The target was a SpoIIAA-like protein from Mariprofundus, possibly a single domain of a larger chain. Its site was a largely helical surface where acidic side chains lay beside hydrophobic ones. The binder was a nanobody, numbered here sequentially along its chain. All structures and binding changes were computed, and none was measured in the laboratory.

Target sequence: MPHSIVWEPEGIFRAFSGIVSGEEILESNLVLYDDVRFESARYIINNFTEISGHAIEPDHLSAFASTDEMISQLKHEFKIALIVPQDAYVGLARRLCAITNNKLFEYRIFNTVDDARKWVKISSE

Starting nanobody: EVQLVESGGGLVQTGDSLRLSCAASGSTSSPRISAWFRQAPGKQRELVARVMRSGNTAYADFAKVRFTISRDTAKQTVYLQMSSLRPEDTAVYYCAVLGLLDLYWGQGTQVTVSS

Backbone model:
Amino acid sequence: MPHSIVWEPEGIFRAFSGIVSGEEILESNLVLYDDVRFESARYIINNFTEISGHAIEPDHLSAFASTDEMISQLKHEFKIALIVPQDAYVGLARRLCAITNNKLFEYRIFNTVDDARKWVKISSE
Amino acid sequence: EVQLVESGGGLVQTGDSLRLSCAASGSTSSPRISAWFRQAPGKQRELVARVMRSGNTAYADFAKVRFTISRDTAKQTVYLQMSSLRPEDTAVYYCAVLGLLDLYWGQGTQVTVSS
Repeated sequence: MPHSIVWEPEGIFRAFSGIVSGEEILESNLVLYDDVRFESARYIINNFTEISGHAIEPDHLSAFASTDEMISQLKHEFKIALIVPQDAYVGLARRLCAITNNKLFEYRIFNTVDDARKWVKISSE
Repeated sequence: EVQLVESGGGLVQTGDSLRLSCAASGSTSSPRISAWFRQAPGKQRELVARVMRSGNTAYADFAKVRFTISRDTAKQTVYLQMSSLRPEDTAVYYCAVLGLLDLYWGQGTQVTVSS
């Protein structure tokens, strides 16, 4: 259930642990999107490497996608890195990426924090 | 289940104002996001404005000066006040509400702005 949020000069680092529910992710997203610092943020790095399981259902994936679509239409480009710990979670992350239909939120899946940080630093000119 | 009903559309002239209303019926918790979209003939549906649960608002560039989104939580109603209307604002306007997990859409209300 617990997660941590660190606001960085140009982005956000969010780390999850324990069993992660879809409700926890959805509520966290809404809090982040409502924060004034979100307007200038260029990325979020979501670190799932410390989770022990999840309770994310298909309806949660749809809600994430709908929320992101509503937010992304009025925001500059924003990179969403998903750091997943195992192959089983890669399928879930790929389904989220496939059902989002917006061109300003760019999603990518990583195995390590270092690779995610390299990617989010790439300038979108 | 939530049902959304838009009202307030119509035929107006350039420079006129309109206030669109979106009333929610049915039992629901407070909406997480409420929004207005529009779709002109032959075009993709586009976001006009949204209001967050906190009251924070955001607007598309074309709407930022001329339109105001607001919410009356006691009436479960979302409004779009449109001023200085132009012919390019002609579209079907839809309200949308993100509830707990589901995104609800209204049926749409036609706004037509003549020269």

In the starting model, CDR1 lay against the target's Glu27, Leu30 and Met70, CDR2 reached Glu27, Tyr33, Asp34 and Ile71, and CDR3 rested on His60, Ser66, Thr67 and Met70. The binder's framework residues Phe37 and Leu47 covered target Met70, Gln73 and Leu74. Each variant was compared with its parent, the best design up to that point.

The first variant was R32A+Y59F. In CDR1, Arg32 had formed a salt bridge with target Glu27 and packed against Leu30, while Tyr59 in CDR2 had only grazed Leu74. With these mutations, predicted affinity stayed about where it was, and the parent was kept. Alanine retained the Leu30 contact, but Glu27 lost its bridges to binder positions 32 and 53. New packing of binder Leu100 on Glu23 and Leu26 may have compensated.

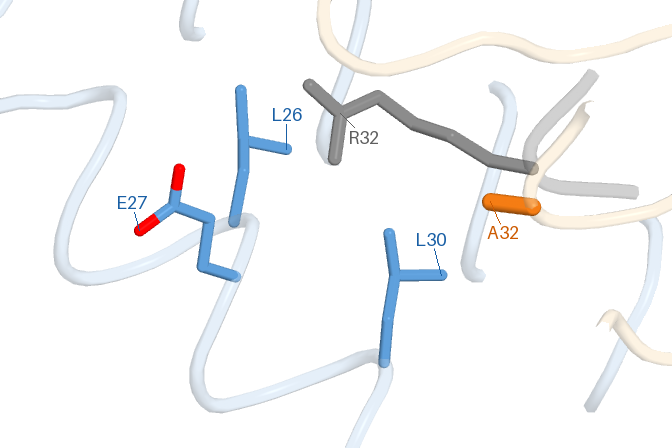
R32A near target Leu26, Glu27 and Leu30, with the old side chain gray, the new one orange and the target's residues blue. In every panel, a dashed line is a polar contact in that particular model; a bond that most other predictions lack is treated as absent in the text.

L98V+L100I altered two CDR3 leucines, the first packed on target Thr67 and the second barely reaching Leu26. This variant's modelled grip was looser than before. Val98 touched Met70 instead of Thr67, and binder Met52 and Leu103 lost their contacts with Ile71 and Met70, respectively. The β-branched replacements may have fitted the helical surface less well.

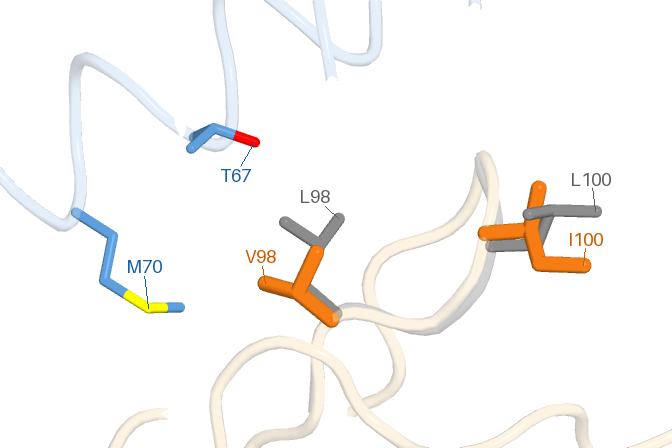
L98V+L100I with target Thr67 and Met70.

N56D+A58F changed CDR2, where Asn56 had hydrogen-bonded to the side chain and backbone of target Asp34, and Ala58 had lain at the edge of Leu74. Under these mutations, predicted binding was far worse, and no reliable pose emerged. A carboxylate beside Asp34 would plausibly be repelled, although crowding by phenylalanine could also have contributed.

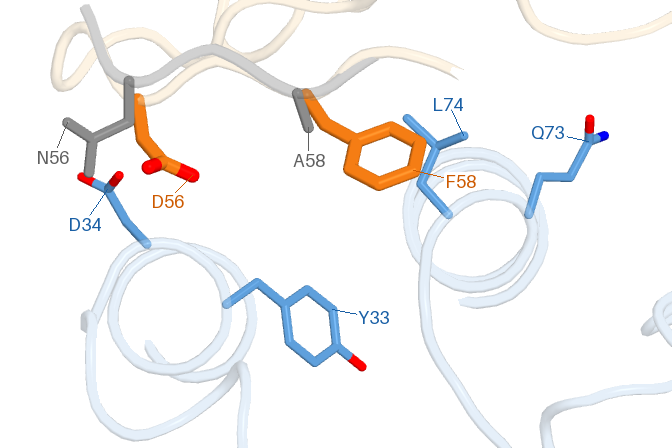
N56D+A58F laid onto the parent's pose, near target Tyr33, Asp34, Gln73 and Leu74.

S54H+L98N replaced a CDR2 serine hydrogen-bonded to target Asp34, along with the leucine on Thr67. The pair lowered computed affinity. Asn98 gained a hydrogen bond to Thr67, but His54 merely packed against Asp34, and binder Arg53 lost its bridge to Glu27. Losing the serine's bond was one likely cost.

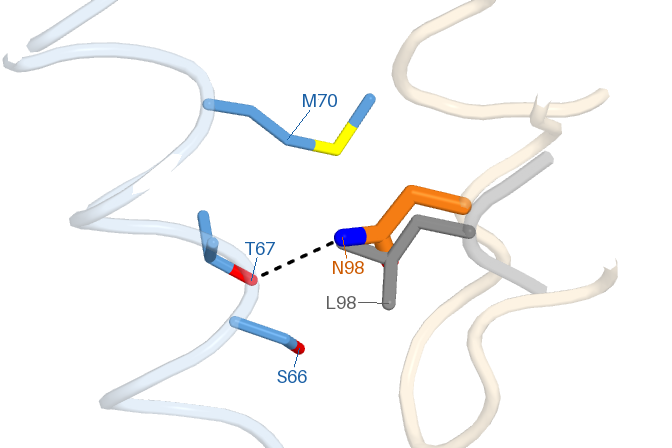
L98N beside target Ser66, Thr67 and Met70.

R32L changed only the arginine that touched target Glu27 and Leu30. With it, predicted affinity fell. Leucine kept the Leu30 contact and gave up the salt bridge, but so had alanine in R32A+Y59F without evident penalty. The contacts did not explain the difference.

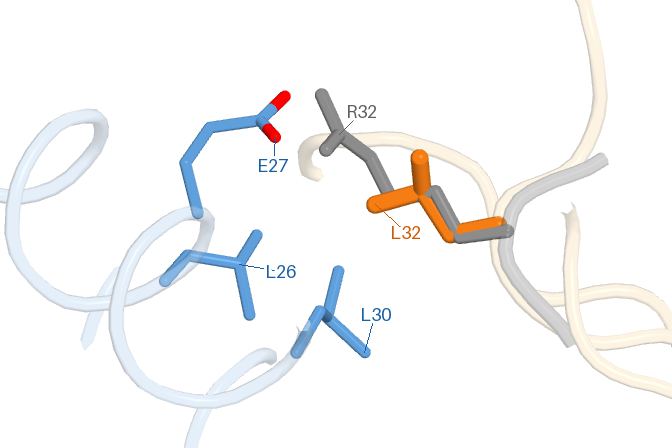
R32L near target Leu26, Glu27 and Leu30.

In M52F+S54K, the methionine had packed on target Tyr33, Asp34 and Ile71, and the serine had bonded to Asp34. The variant's predicted hold was weaker than the parent's. Phe52 kept the same partners, whereas Lys54 scarcely reached Asp34, and the bridge from binder Arg53 to Glu27 disappeared. A complementary charge apparently could not stand in for a well-placed hydroxyl.

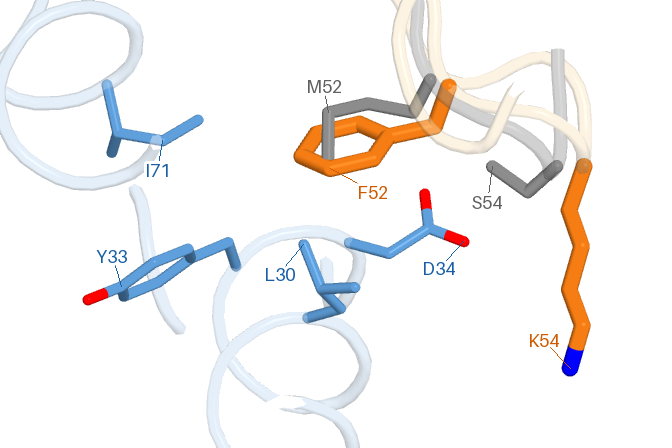
M52F+S54K with target Leu30, Tyr33, Asp34 and Ile71.

Y59S removed the aromatic ring that had brushed target Leu74. Under this mutation, modelled binding was essentially unaffected, and the parent stayed. Serine made the same marginal contact, suggesting that the ring contributed little.

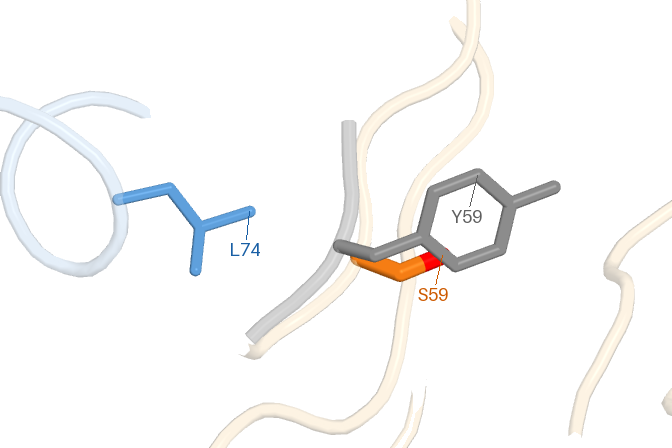
Y59S near target Leu74.

Y59F+L101Q combined that peripheral position with a CDR3 leucine packed on target His60. These mutations reduced predicted affinity. Gln101 only skimmed the target's Asp59, His60 and Ala63. Since position 59 of the binder had tolerated change before, lost leucine packing was the likelier cause.

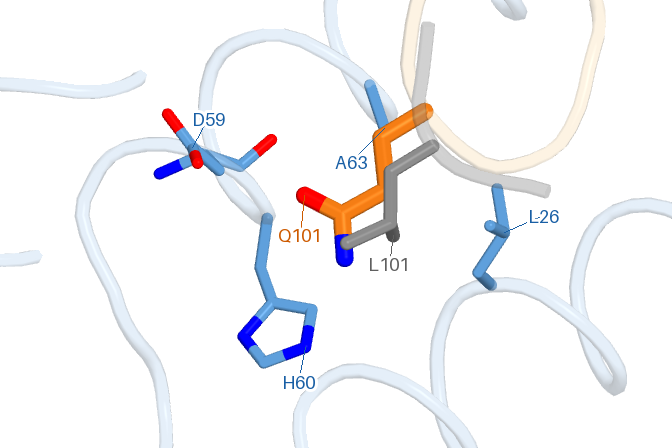
L101Q near target Leu26, Asp59, His60 and Ala63.

R32Y+N56R replaced the arginine on target Glu27 and Leu30 and the asparagine on Asp34. With this pair, predicted affinity rose, and the variant became the parent. Tyr32 packed on Leu30, while Arg56 formed a salt bridge with Glu39, and binder Ser54 added a backbone hydrogen bond with Asp34. A long, positive side chain probably suited this acidic patch, though neither mutation was tested alone.

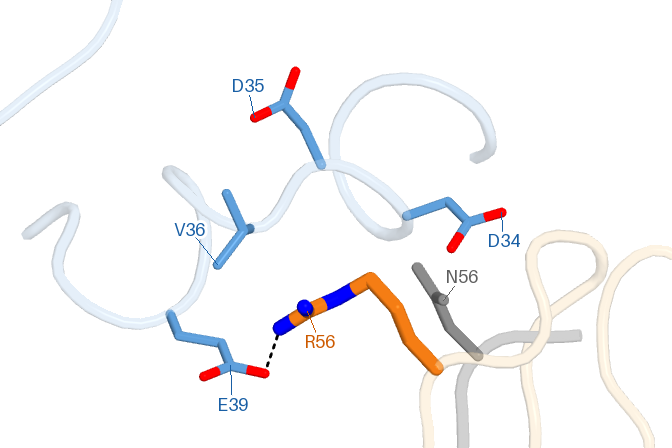
N56R with target Asp34, Asp35, Val36 and Glu39.

G99A+L103F enlarged two CDR3 residues, a glycine barely touching target Leu30 and a leucine packed on Ser66 and Met70. The computed grip was looser than before. Ala99 found no steady partner, Phe103 kept only Met70, and binder Leu98 lost a contact with Met70 that it had in the new parent. The rigid ring may have disturbed packing there.

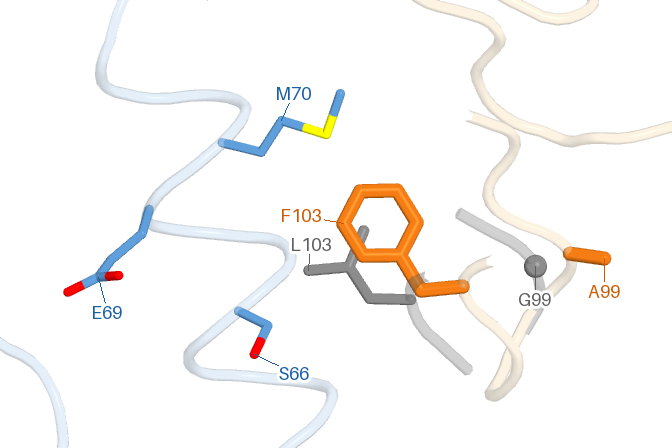
G99A+L103F near target Ser66, Glu69 and Met70.

A35Q+L98F changed a CDR1 alanine at the fringe of target Met70 and the leucine on Thr67 and Met70. Predicted binding was about the same, and neither mutation was retained. Gln35 hydrogen-bonded to the Met70 backbone, and Phe98 spread across Leu26, Leu30, Ala63, Thr67 and Met70. However, binder Phe37 left Met70 and Leu47 lost its backbone bond with Gln73, perhaps cancelling the gains.

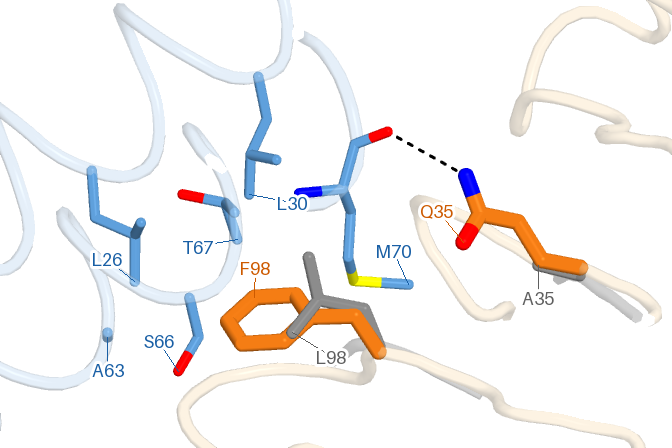
A35Q+L98F with target Leu26, Leu30, Ala63, Ser66, Thr67 and Met70.

In R50L+L100S, the CDR2 arginine had lain on target Ile71 and Leu74, and the leucine had covered Glu23, Leu26 and Glu27. The mutations lowered modelled affinity. Leu50 kept only Leu74, Ser100 hardly touched Leu26, and binder Ile33 and Met52 both left Ile71. The shorter side chains probably left too much surface uncovered.

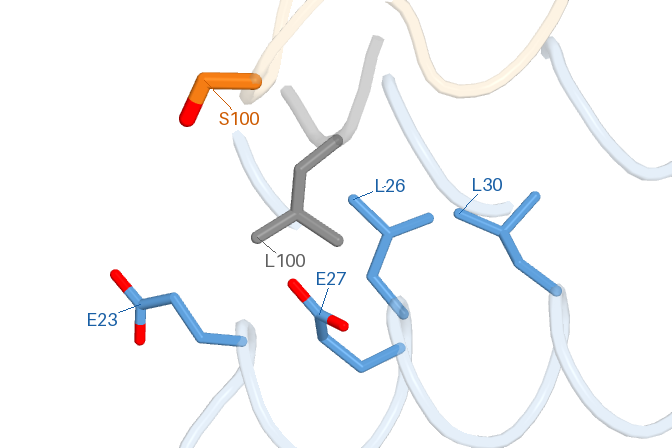
L100S near target Glu23, Leu26, Glu27 and Leu30.

I33Y+A58M replaced a CDR1 isoleucine on target Leu30, Met70 and Ile71 and the alanine now resting on Leu74. Predicted affinity remained about level, so the parent was kept. The new tyrosine bonded to the Met70 backbone but left Leu30, and Met58 extended to Glu39. With binder Leu47 also losing its bond to Gln73, the changes seemed to amount to an even trade.

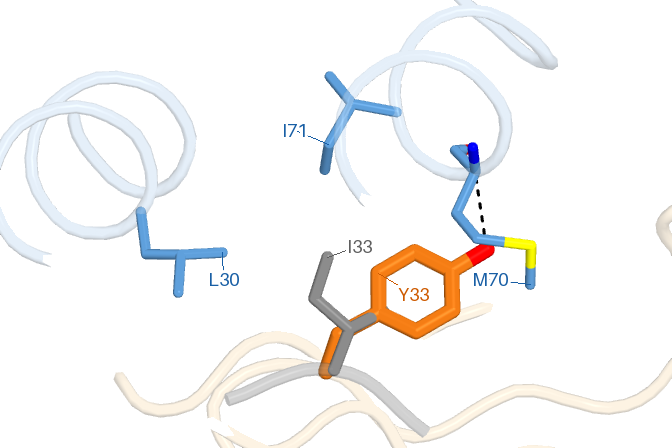
I33Y with target Leu30, Met70 and Ile71.

A58Q+G99T changed the alanine on target Leu74 and the glycine near Leu30. This variant's predicted grip was tighter than before, and it became the parent. Gln58 hydrogen-bonded to Glu39, and binder Arg50 bonded to the Ile71 backbone. Thr99 had no steady contact, so the glutamine offered the more direct explanation, although threonine might have helped shape CDR3.

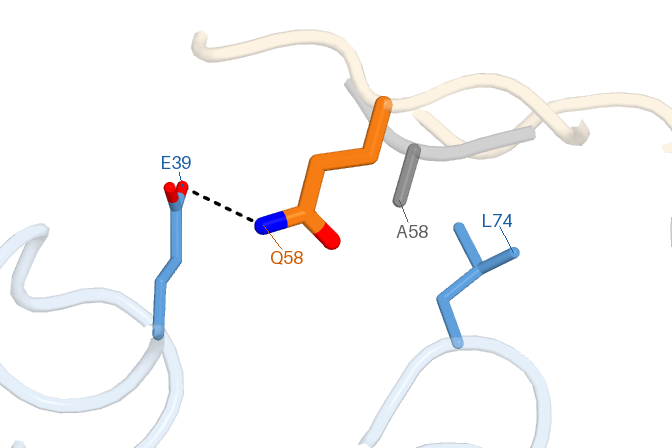
A58Q between target Glu39 and Leu74.

L98R replaced only the leucine packed on target Thr67. Under this mutation, computed binding was better, and it was carried forward. Arg98 hydrogen-bonded to Ser66 and Thr67, while binder Tyr32 gained a bond to Glu27. Asparagine had also bonded to Thr67, in a pair that fared worse, so arginine's longer reach may have mattered as well as its polarity.

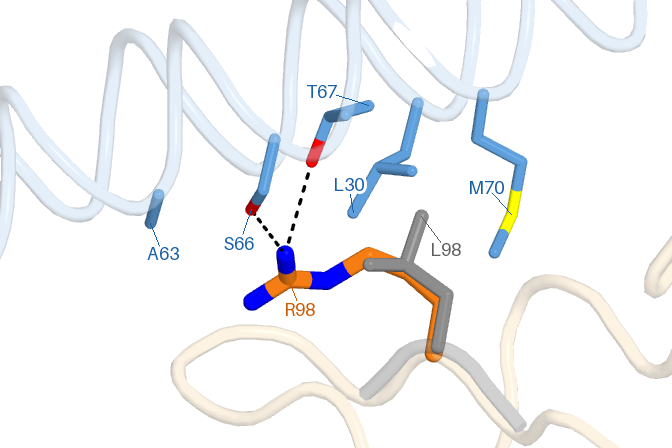
L98R with target Leu30, Ala63, Ser66, Thr67 and Met70.

S54N changed the serine whose backbone and side chain both bonded with target Asp34. The mutation lowered predicted affinity and was dropped. Asn54 bonded to the Asp34 backbone but otherwise only packed against that residue. Together with the histidine and lysine variants, this suggested a need for a small hydroxyl placed directly on the carboxylate.

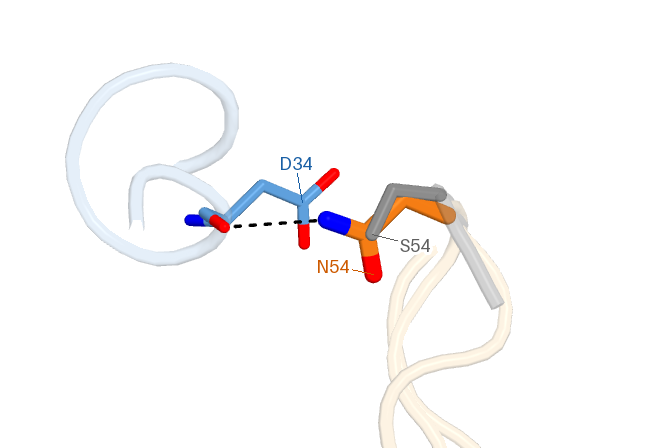
S54N beside target Asp34.

The best design overall carried R32Y+N56R+A58Q+L98R+G99T. It was predicted to bind far better than the starting nanobody, with a confidently modelled interface.

Final nanobody: EVQLVESGGGLVQTGDSLRLSCAASGSTSSPYISAWFRQAPGKQRELVARVMRSGRTQYADFAKVRFTISRDTAKQTVYLQMSSLRPEDTAVYYCAVRTLLDLYWGQGTQVTVSS

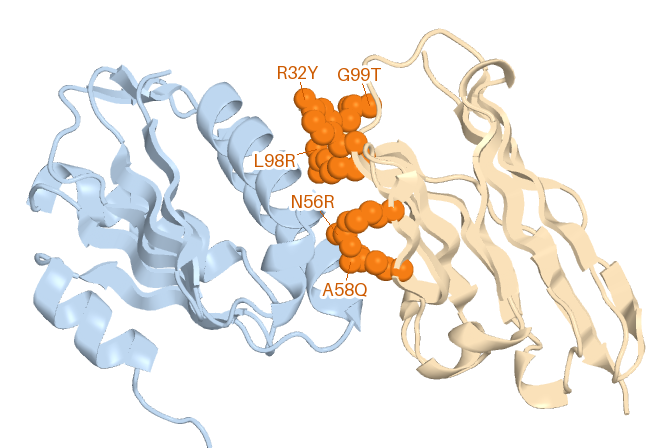
The whole final complex, with the target pale blue, the binder pale orange and side chains that differ from the start as orange spheres.

For this target, the predictions favored a hydrophobic center bordered by hydrogen-bond donors. The binder's Ile33, Phe37, Leu47, Arg50 and Leu103 covered the target's strip of Leu30, Met70, Ile71, Gln73 and Leu74, with Met52 on Tyr33 and Leu100 across Glu23, Leu26 and Glu27. The acidic patch of target Asp34 and Glu39 was best met by a small hydroxyl at binder position 54, a long cation at 56 and an amide at 58. Arginine at 98 suited target Ser66 and Thr67, and tyrosine at 32 both covered Leu30 and bonded to Glu27.

The predictions disfavored enlarging Ser54 or placing leucine at 32. On the less certain evidence of paired mutations, they also argued against an acid at 56, shorter side chains at 50 and 100, a polar residue at 101 and a ring at 103. Binder position 59 appeared indifferent, and extra contacts brought no predicted gain in the variants that gave up others to make them.